Student: The site on this target, a DUF86 domain-containing protein from the TACK group, mixes acidic and basic side chains with exposed hydrophobic ones. How does a minibinder complement such a mixed surface?

The target sequence is: MTKVDKQIVEEFLKEALEAIDEIESIVNTEESTFIRDRRARFSLRYSIVLAVEALADIAVAILEKDFNQVAETYREAFIKLAENTVINLSTAREMAKLASLRNIIVHRYWTVDDLKIYEEAKKGGVEVLRKFIQEVKQYIETKDP

The starting binder is: MTRRERLERIARRLRRLELSVGDYIEDARADAAGDGGEVERYSKNPEPLILSPATIALHERLRETLARLRRILA

Computed backbone of the complex, before any changes:
Amino acid sequence: MTKVDKQIVEEFLKEALEAIDEIESIVNTEESTFIRDRRARFSLRYSIVLAVEALADIAVAILEKDFNQVAETYREAFIKLAENTVINLSTAREMAKLASLRNIIVHRYWTVDDLKIYEEAKKGGVEVLRKFIQEVKQYIETKDP
Amino acid sequence: MTRRERLERIARRLRRLELSVGDYIEDARADAAGDGGEVERYSKNPEPLILSPATIALHERLRETLARLRRILA
């Protein structure tokens, strides 16, 4: 019984998945190849921003339509989903870390360490992004089979 | 694309900006309190985000204006 526009959510999911596929492709190259490839470094940064922003659009839509709640930050949007049992708290905490990364890329780009971002995305960041999508899809299917 | 669809895309971009301004304010407050550990995680030369109280207040007004626009376009 979700009130979200499923067609718009599917559009946001498509945008997020395309960005996540790009992140995964980049972090599956060798580290030495990645760091020497300026295009890969820029693509990794921007793909993370796109993924987090598209997933946050979904989070905001669910909060507003199903819970009549407003988030004031990207981090808050993901935490409130867990407070409403839309996603697991562990997933929300990891998404909040990715929102913090997005904030640094967007607002403080001159401080970014591309190797640290590469390693964090490779170690668990891609997995967290996909897990968030899985949990949101389950929420939507459970409420509106 | 219809007028309604174009307005919805604009509203989406404004909502993203509203969230982004909120995160920026939150980062400034965290750095002032010494809680900027996430910057060290992703940065090679972490620098605190230092904003005067007047600058923070200006950003708060910006966020409030964006929220008003969001409600108008809803």
């Amino acid at each position: 019984m979700t009130k979200v526009d499923k067609q718009i959510v599917e559009e946001f999911l498509k945008e997020a998945l395309e960005a996540i596929d790009e992140i995964e492709s980049i972090v599956n190259t060798e580290e030495s190849t990645f760091i020497r490839d300026r295009r890969a470094r820029f693509s990794l940064r921007y793909s993370i921003v796109l993924a987090v922003e598209a997933l946050a659009d979904i989070a905001v839509a669910i909060l507003e339509k199903d819970f009549n709640q407003v988030a004031e930050t990207y981090r808050e949007a993901f935490i409130k989903l867990a407070e409403n049992t839309v996603i697991n708290l562990s997933t929300a905490r990891e998404m909040a870390k990715l929102a913090s990364l997005r904030n640094i890329i967007v607002h403080r780009y001159w401080t970014v360490d591309d190797l640290k971002i590469y390693e964090e995305a490779k170690k668990g960041g891609v997995e967290v992004l996909r897990k968030f999508i899985q949990e949101v899809k389950q929420y939507i299917e459970t409420k509106d089979p | 694309m219809t007028r309604r669809e174009r307005l919805e895309r604009i509203a989406r971009r404004l909502r993203r900006l509203e969230l982004s301004v909120g995160d920026y304010i939150e980062d400034a407050r965290a750095d002032a309190a010494g809680d900027g550990g996430e910057v060290e995680r992703y940065s090679k030369n972490p620098e605190p985000l230092i904003l005067s109280p007047a600058t923070i207040a200006l950003h708060e007004r910006l966020r409030e204006t964006l929220a008003r626009l969001r409600r108008i376009l809803a």

Tutor: We can compare each variant with the working design, the best one so far. Every structure and binding effect here is a computed prediction, not a measurement.

Student: What does Y42→V do, in the binder's second helix?

Tutor: The modelled interaction is essentially unchanged. Valine loses the tyrosine's contact with target E120 but still meets L101 and I104, and keeps the backbone hydrogen bond to D113. The ring seems dispensable, though the working design retains it.

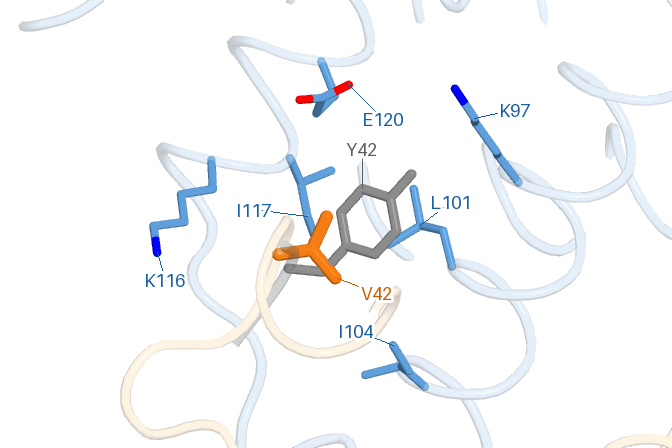
Y42→V near target L101, I104 and E120, with the old side chain gray, the new one orange and target residues blue. Throughout, dashed lines are the polar contacts of just the one model drawn; the text goes by what most predictions agree on, which may be fewer bonds.

Student: And E38→N, in the same helix?

Tutor: The calculation has no real preference. Glutamate rests against target S100, whereas asparagine finds no lasting partner, so that contact probably contributes little. E38 stays.

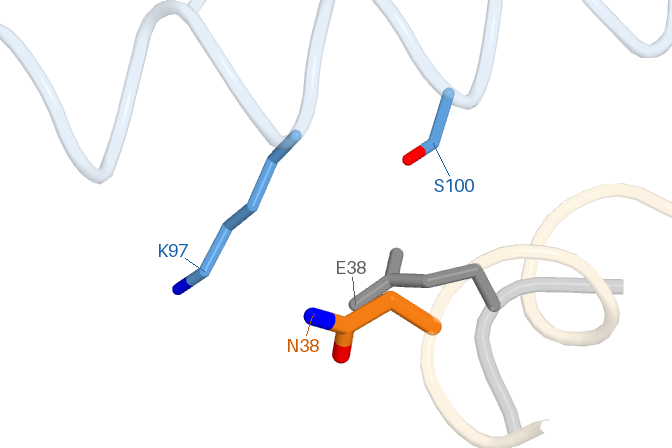
E38→N beside target K97 and S100.

Student: What about R9→M/R12→L/E26→A, all in the first helix?

Tutor: That variant is predicted to bind worse and is set aside. Methionine trades a salt bridge with target E11 for contact with I8 and F12. Leucine still touches target F12 but cannot pair with E15 and D57. Binder positions 26 and 23 both lose their salt bridges to target R75. The added hydrophobic contact apparently fails to repay the lost charge pairs, but no single change can be blamed.

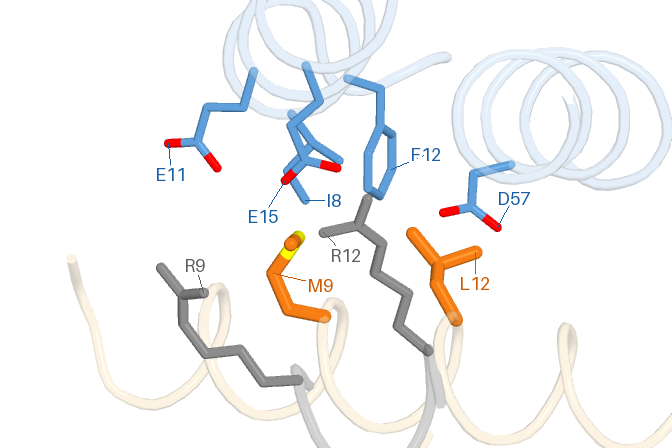
R9→M and R12→L near target I8, E11, F12, E15 and D57.

Student: How does R12→E/V39→Q fare?

Tutor: It is predicted to destabilize the complex greatly, so it is dropped. Binder position 12 gives up its salt bridges to target E15 and D57 and places a negative charge near D57. In the second helix, glutamine only grazes target R108, which valine leans against. Repulsion is a plausible cause, although the glutamine may share responsibility.

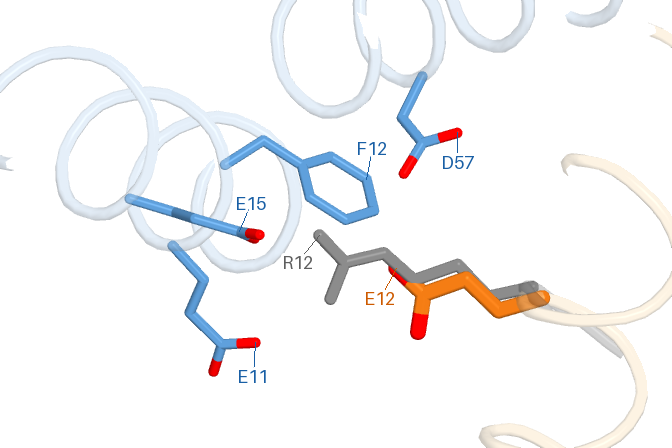
R12→E near target F12, E15 and D57.

Student: What happens with S20→E, in the first helix?

Tutor: Predicted binding stays about level. Serine hydrogen-bonds to target R102 and H107, while glutamate forms a salt bridge with R102 and still bonds to H107. Binder Y24 loses its contact with H107, however, and R16 its backbone bond to target Y74. Gains and losses may cancel, and serine remains.

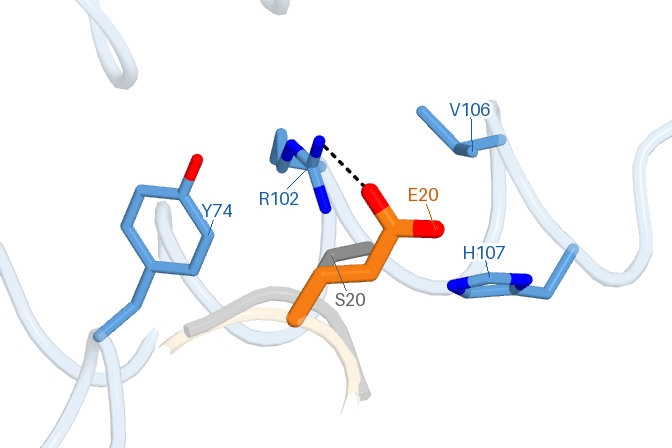
S20→E beside target R102 and H107.

Student: And S43→T/E47→G/P48→R, in the loop after the second helix?

Tutor: These are neither favored nor disfavored, and are not kept. Threonine still touches target T111, though without serine's hydrogen bond to it. Glycine preserves the bond to target R108, which uses the binder's backbone and so needs no side chain. Position 48 hardly reaches the target with either residue.

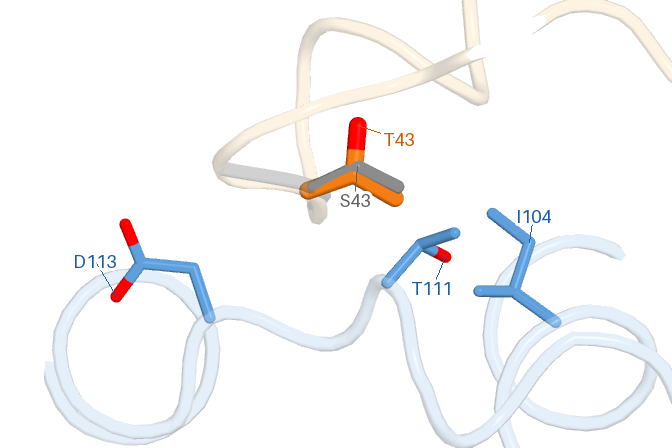
S43→T near target T111 and D113.

Student: What does D23→S do, in the first helix?

Tutor: It is predicted to stabilize the complex, and it enters the working design. Aspartate lies against target T73, Y74, R75 and N103, with a salt bridge to R75. Serine retains just the hydrogen bond to the Y74 backbone. Binder E26 now bonds to target T73, while E26 and D27 both lose their pairing with R75. My inference is that a small neutral group supplies the backbone bond without the cost of stripping water from a carboxylate.

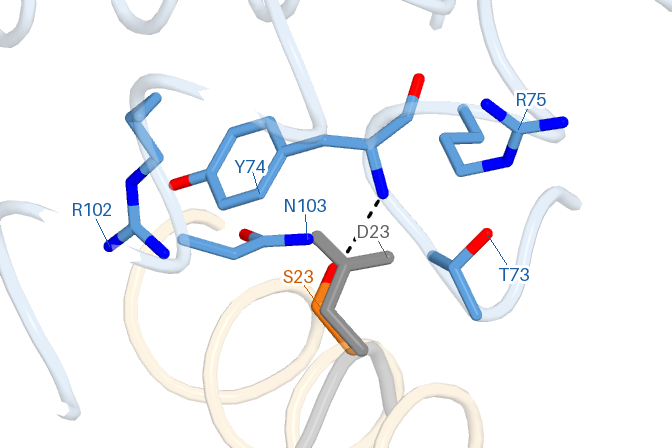
D23→S among target T73, Y74, R75 and N103.

Student: What about S23→P/E26→D?

Tutor: The calculation strongly disfavors this pair, and S23 and E26 stay. They hydrogen-bond to the target's Y74 backbone and T73, respectively, but the variant cannot be placed on the target reliably, so its contacts are unknown. Proline lacks a hydroxyl and tends to disrupt helices, making it the likelier cause, though the shorter acid could matter too.

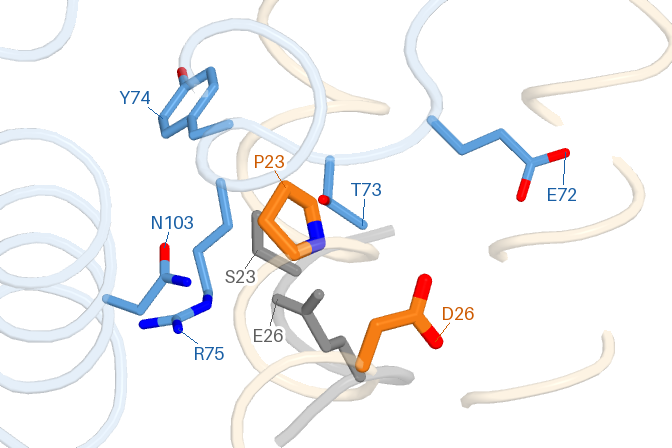
S23→P and E26→D near target T73, Y74 and R75.

Student: How about Y24→R in the first helix with R63→K/I72→R in the third?

Tutor: The modelled interaction gets weaker, so the working design stands. Arginine 24 meets target H107 as tyrosine does, and binder position 72 makes no lasting contact either way. Lysine keeps the salt bridge to target E72 but loses arginine's close packing there. Binder R15 and S20 also lose hydrogen bonds, to target A71 and H107. These small losses might add up, but their source is unclear.

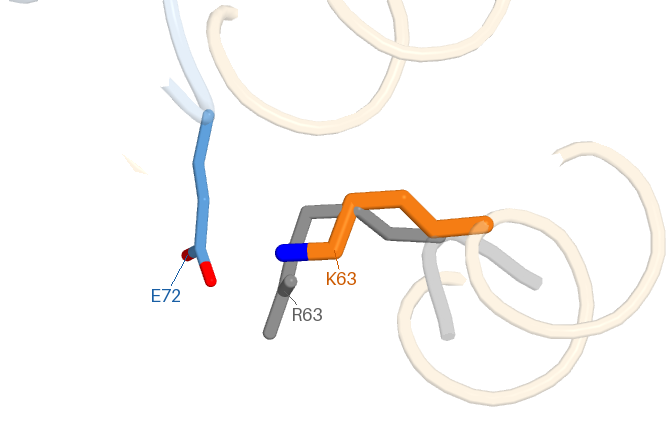
R63→K beside target E72.

Student: And R41→P/K44→H, in the second helix and the following loop?

Tutor: Together they are predicted to destabilize the complex, and neither is adopted. Histidine preserves lysine's backbone bond to target T111 and its contact with D113. Proline removes the salt bridge to target E120, and nearby binder E38 and E40 lose their holds on target S100 and K116. That suggests the proline disturbs this short helix, although it is not tested alone.

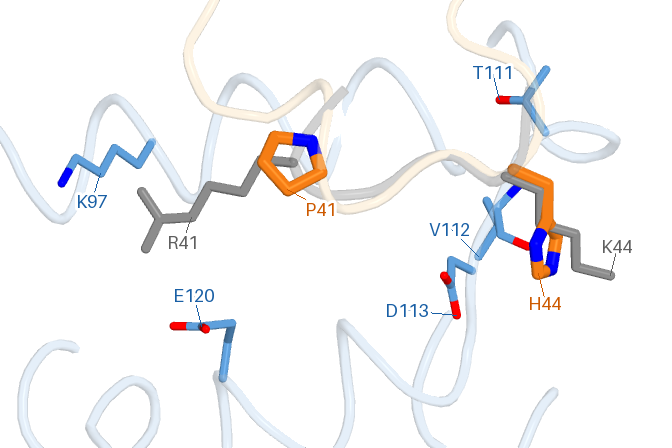
R41→P and K44→H near target K97, T111, D113 and E120.

Student: What comes of E40→D/Y42→F?

Tutor: The variant is predicted to bind about as well, and the working design is unaltered. Aspartate keeps the backbone bond to target K116. Phenylalanine matches tyrosine's contacts with target L101, I104 and E120 and its backbone bond to D113, so the hydroxyl appears unnecessary.

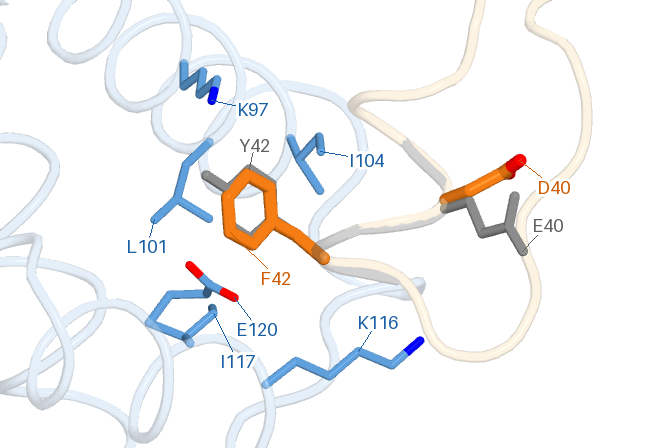
E40→D and Y42→F near target L101, I104, K116 and E120.

Student: What about R9→G?

Tutor: It makes no appreciable difference to predicted binding, and R9 stays. Glycine gives up the salt bridge to target E11 and contacts nothing in its place. That pair sits at the edge of the site, where water probably competes well for both charges.

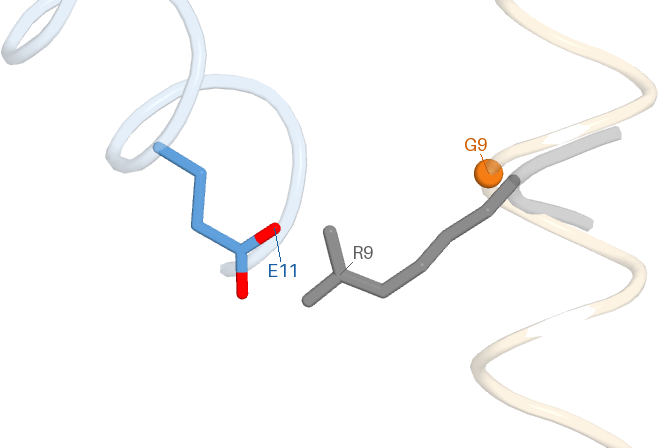
R9→G beside target E11.

Student: And Y24→R/G36→M?

Tutor: This variant is predicted to bind better, and both changes join the working design. Arginine takes over tyrosine's contact with target H107, while position 36, in the loop before the second helix, has no stable target contact before or after. The contacts do not explain the gain. Y24→R also appears in a disfavored variant, so its companions seem to matter, and neither change can take sole credit.

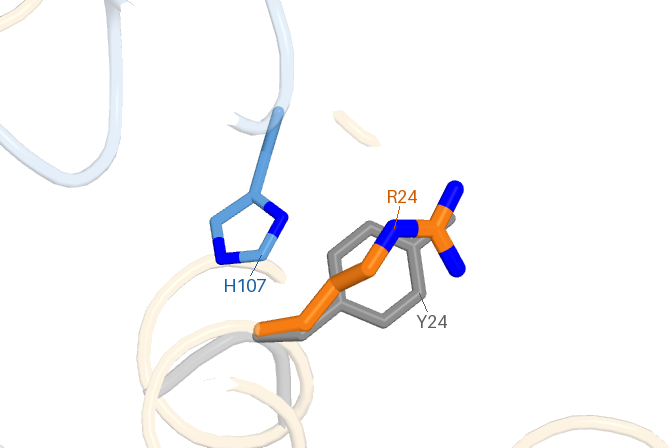
Y24→R beside target H107.

Student: What does E8→R/D31→S/R41→K do?

Tutor: The modelled interaction gets stronger, and all three are carried forward. Binder position 8 stays clear of the target. Serine 31 gives up a salt bridge to target R108, but binder D27 picks it up. Lysine 41 keeps the pairing with target E120, nestles against K116 and E120, and no longer has arginine's close approach to the positive K97 and K123. Less repulsion could help, though the changes are not separated.

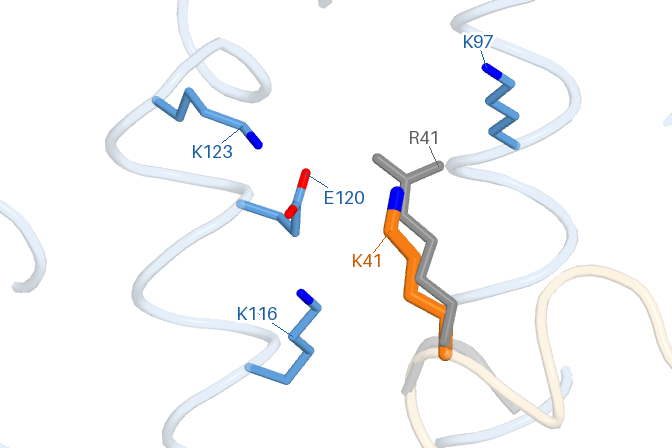
R41→K among target K97, K116, E120 and K123.

Student: How does S23→D/K44→R turn out?

Tutor: It is disfavored by the calculation and discarded. Aspartate keeps the bond to the target's Y74 backbone, presses against Y74 and N103, and pairs with R102, while binder R24 loses contact with H107. Arginine 44 retains lysine's contacts and adds a bond to the target's V112 backbone. The result fits the earlier preference for serine at 23 despite these extra contacts, though position 44 may contribute.

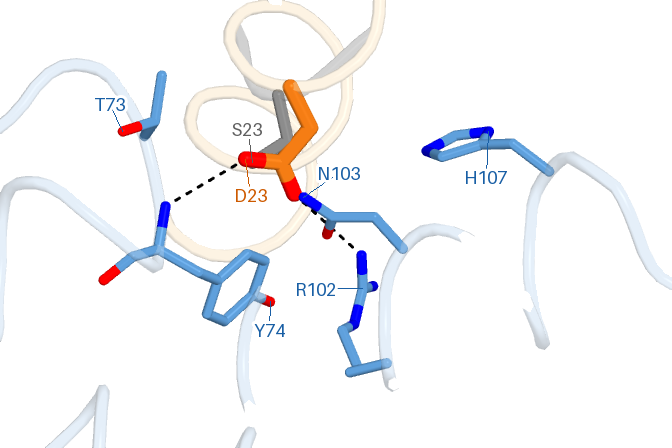
S23→D near target Y74, R102, N103 and H107.

Student: And R12→K/E26→F/E38→D?

Tutor: The variant is predicted to bind worse, so none is kept. Lysine still touches target F12 and adds a salt bridge to E15. Aspartate 38 hydrogen-bonds to target S100 but loses contact with K97. Phenylalanine lies against target R75 without glutamate's salt bridge to it or hydrogen bond to T73. Losing those polar contacts is one plausible explanation.

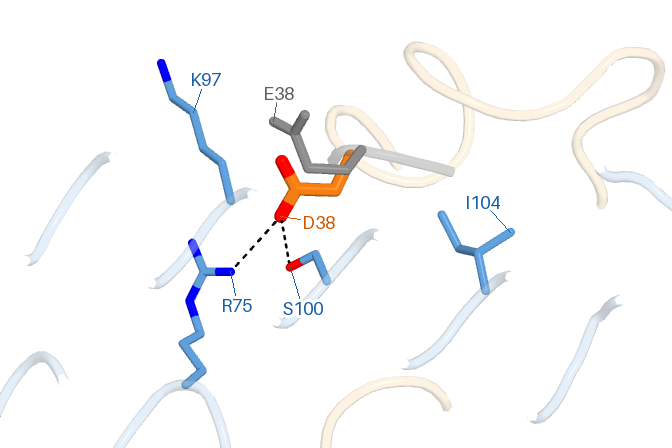
E38→D near target K97 and S100.

Student: What about R12→N?

Tutor: The modelled interaction hardly shifts, and R12 is retained. In this working design the arginine only rests against target F12, as asparagine also does, while binder R16 pairs with target E15 and D57. A positive charge at 12 therefore seems optional here, even though an acid may be harmful.

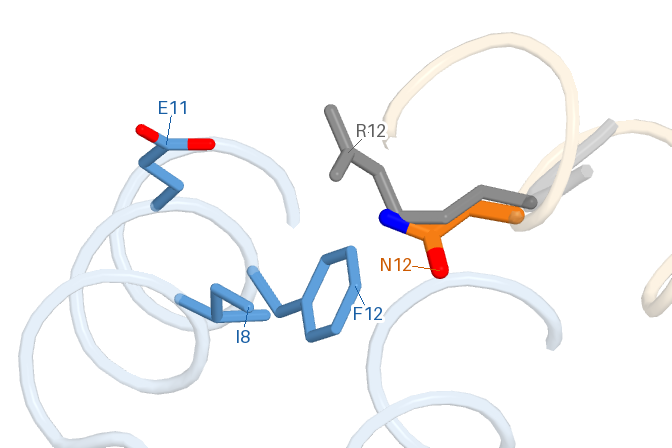
R12→N beside target F12.

Student: Which design comes out best overall?

Tutor: The one carrying E8→R/D23→S/Y24→R/D31→S/G36→M/R41→K. It is predicted to bind far better than the starting binder, with a confidently modelled interface.

Its sequence is: MTRRERLRRIARRLRRLELSVGSRIEDARASAAGDMGEVEKYSKNPEPLILSPATIALHERLRETLARLRRILA

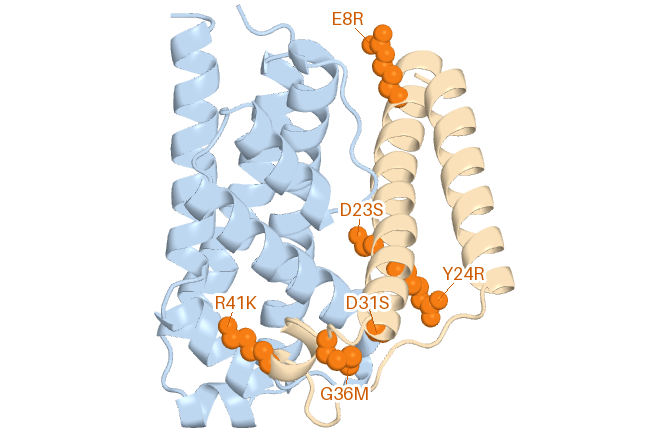
The final complex, with the target pale blue, the binder pale orange and the side chains that differ from the start as orange spheres.

Student: So what does this target want from a binder?

Tutor: The predictions favor a first helix that follows the target's changing chemistry. Binder R15 and R16 pair with the acidic patch of E15, E53, D57 and E64, and L19 covers the target's stretch from A71 to Y74, though these binder positions are never varied. Position 20 offers a polar group to target R102 and H107, and the acids at 26 and 27 meet target R75 and R108. The clearest single preference is serine over aspartate at 23, bonding to the target's Y74 backbone.

Around the second helix, the favored design has lysine at 41 facing target E120 and a hydrophobic residue at 42, aromatic or not, against L101 and I104. Binder positions 42, 44 and 47 add backbone hydrogen bonds that survive side-chain swaps. From the third helix, R63 and R70 pair with target E72 and E64.

The calculations argue against proline at 23 or 41, an acid at 12 and giving up glutamate at 26, although each warning comes from combined changes. An extra salt bridge alone does not ensure better predicted binding.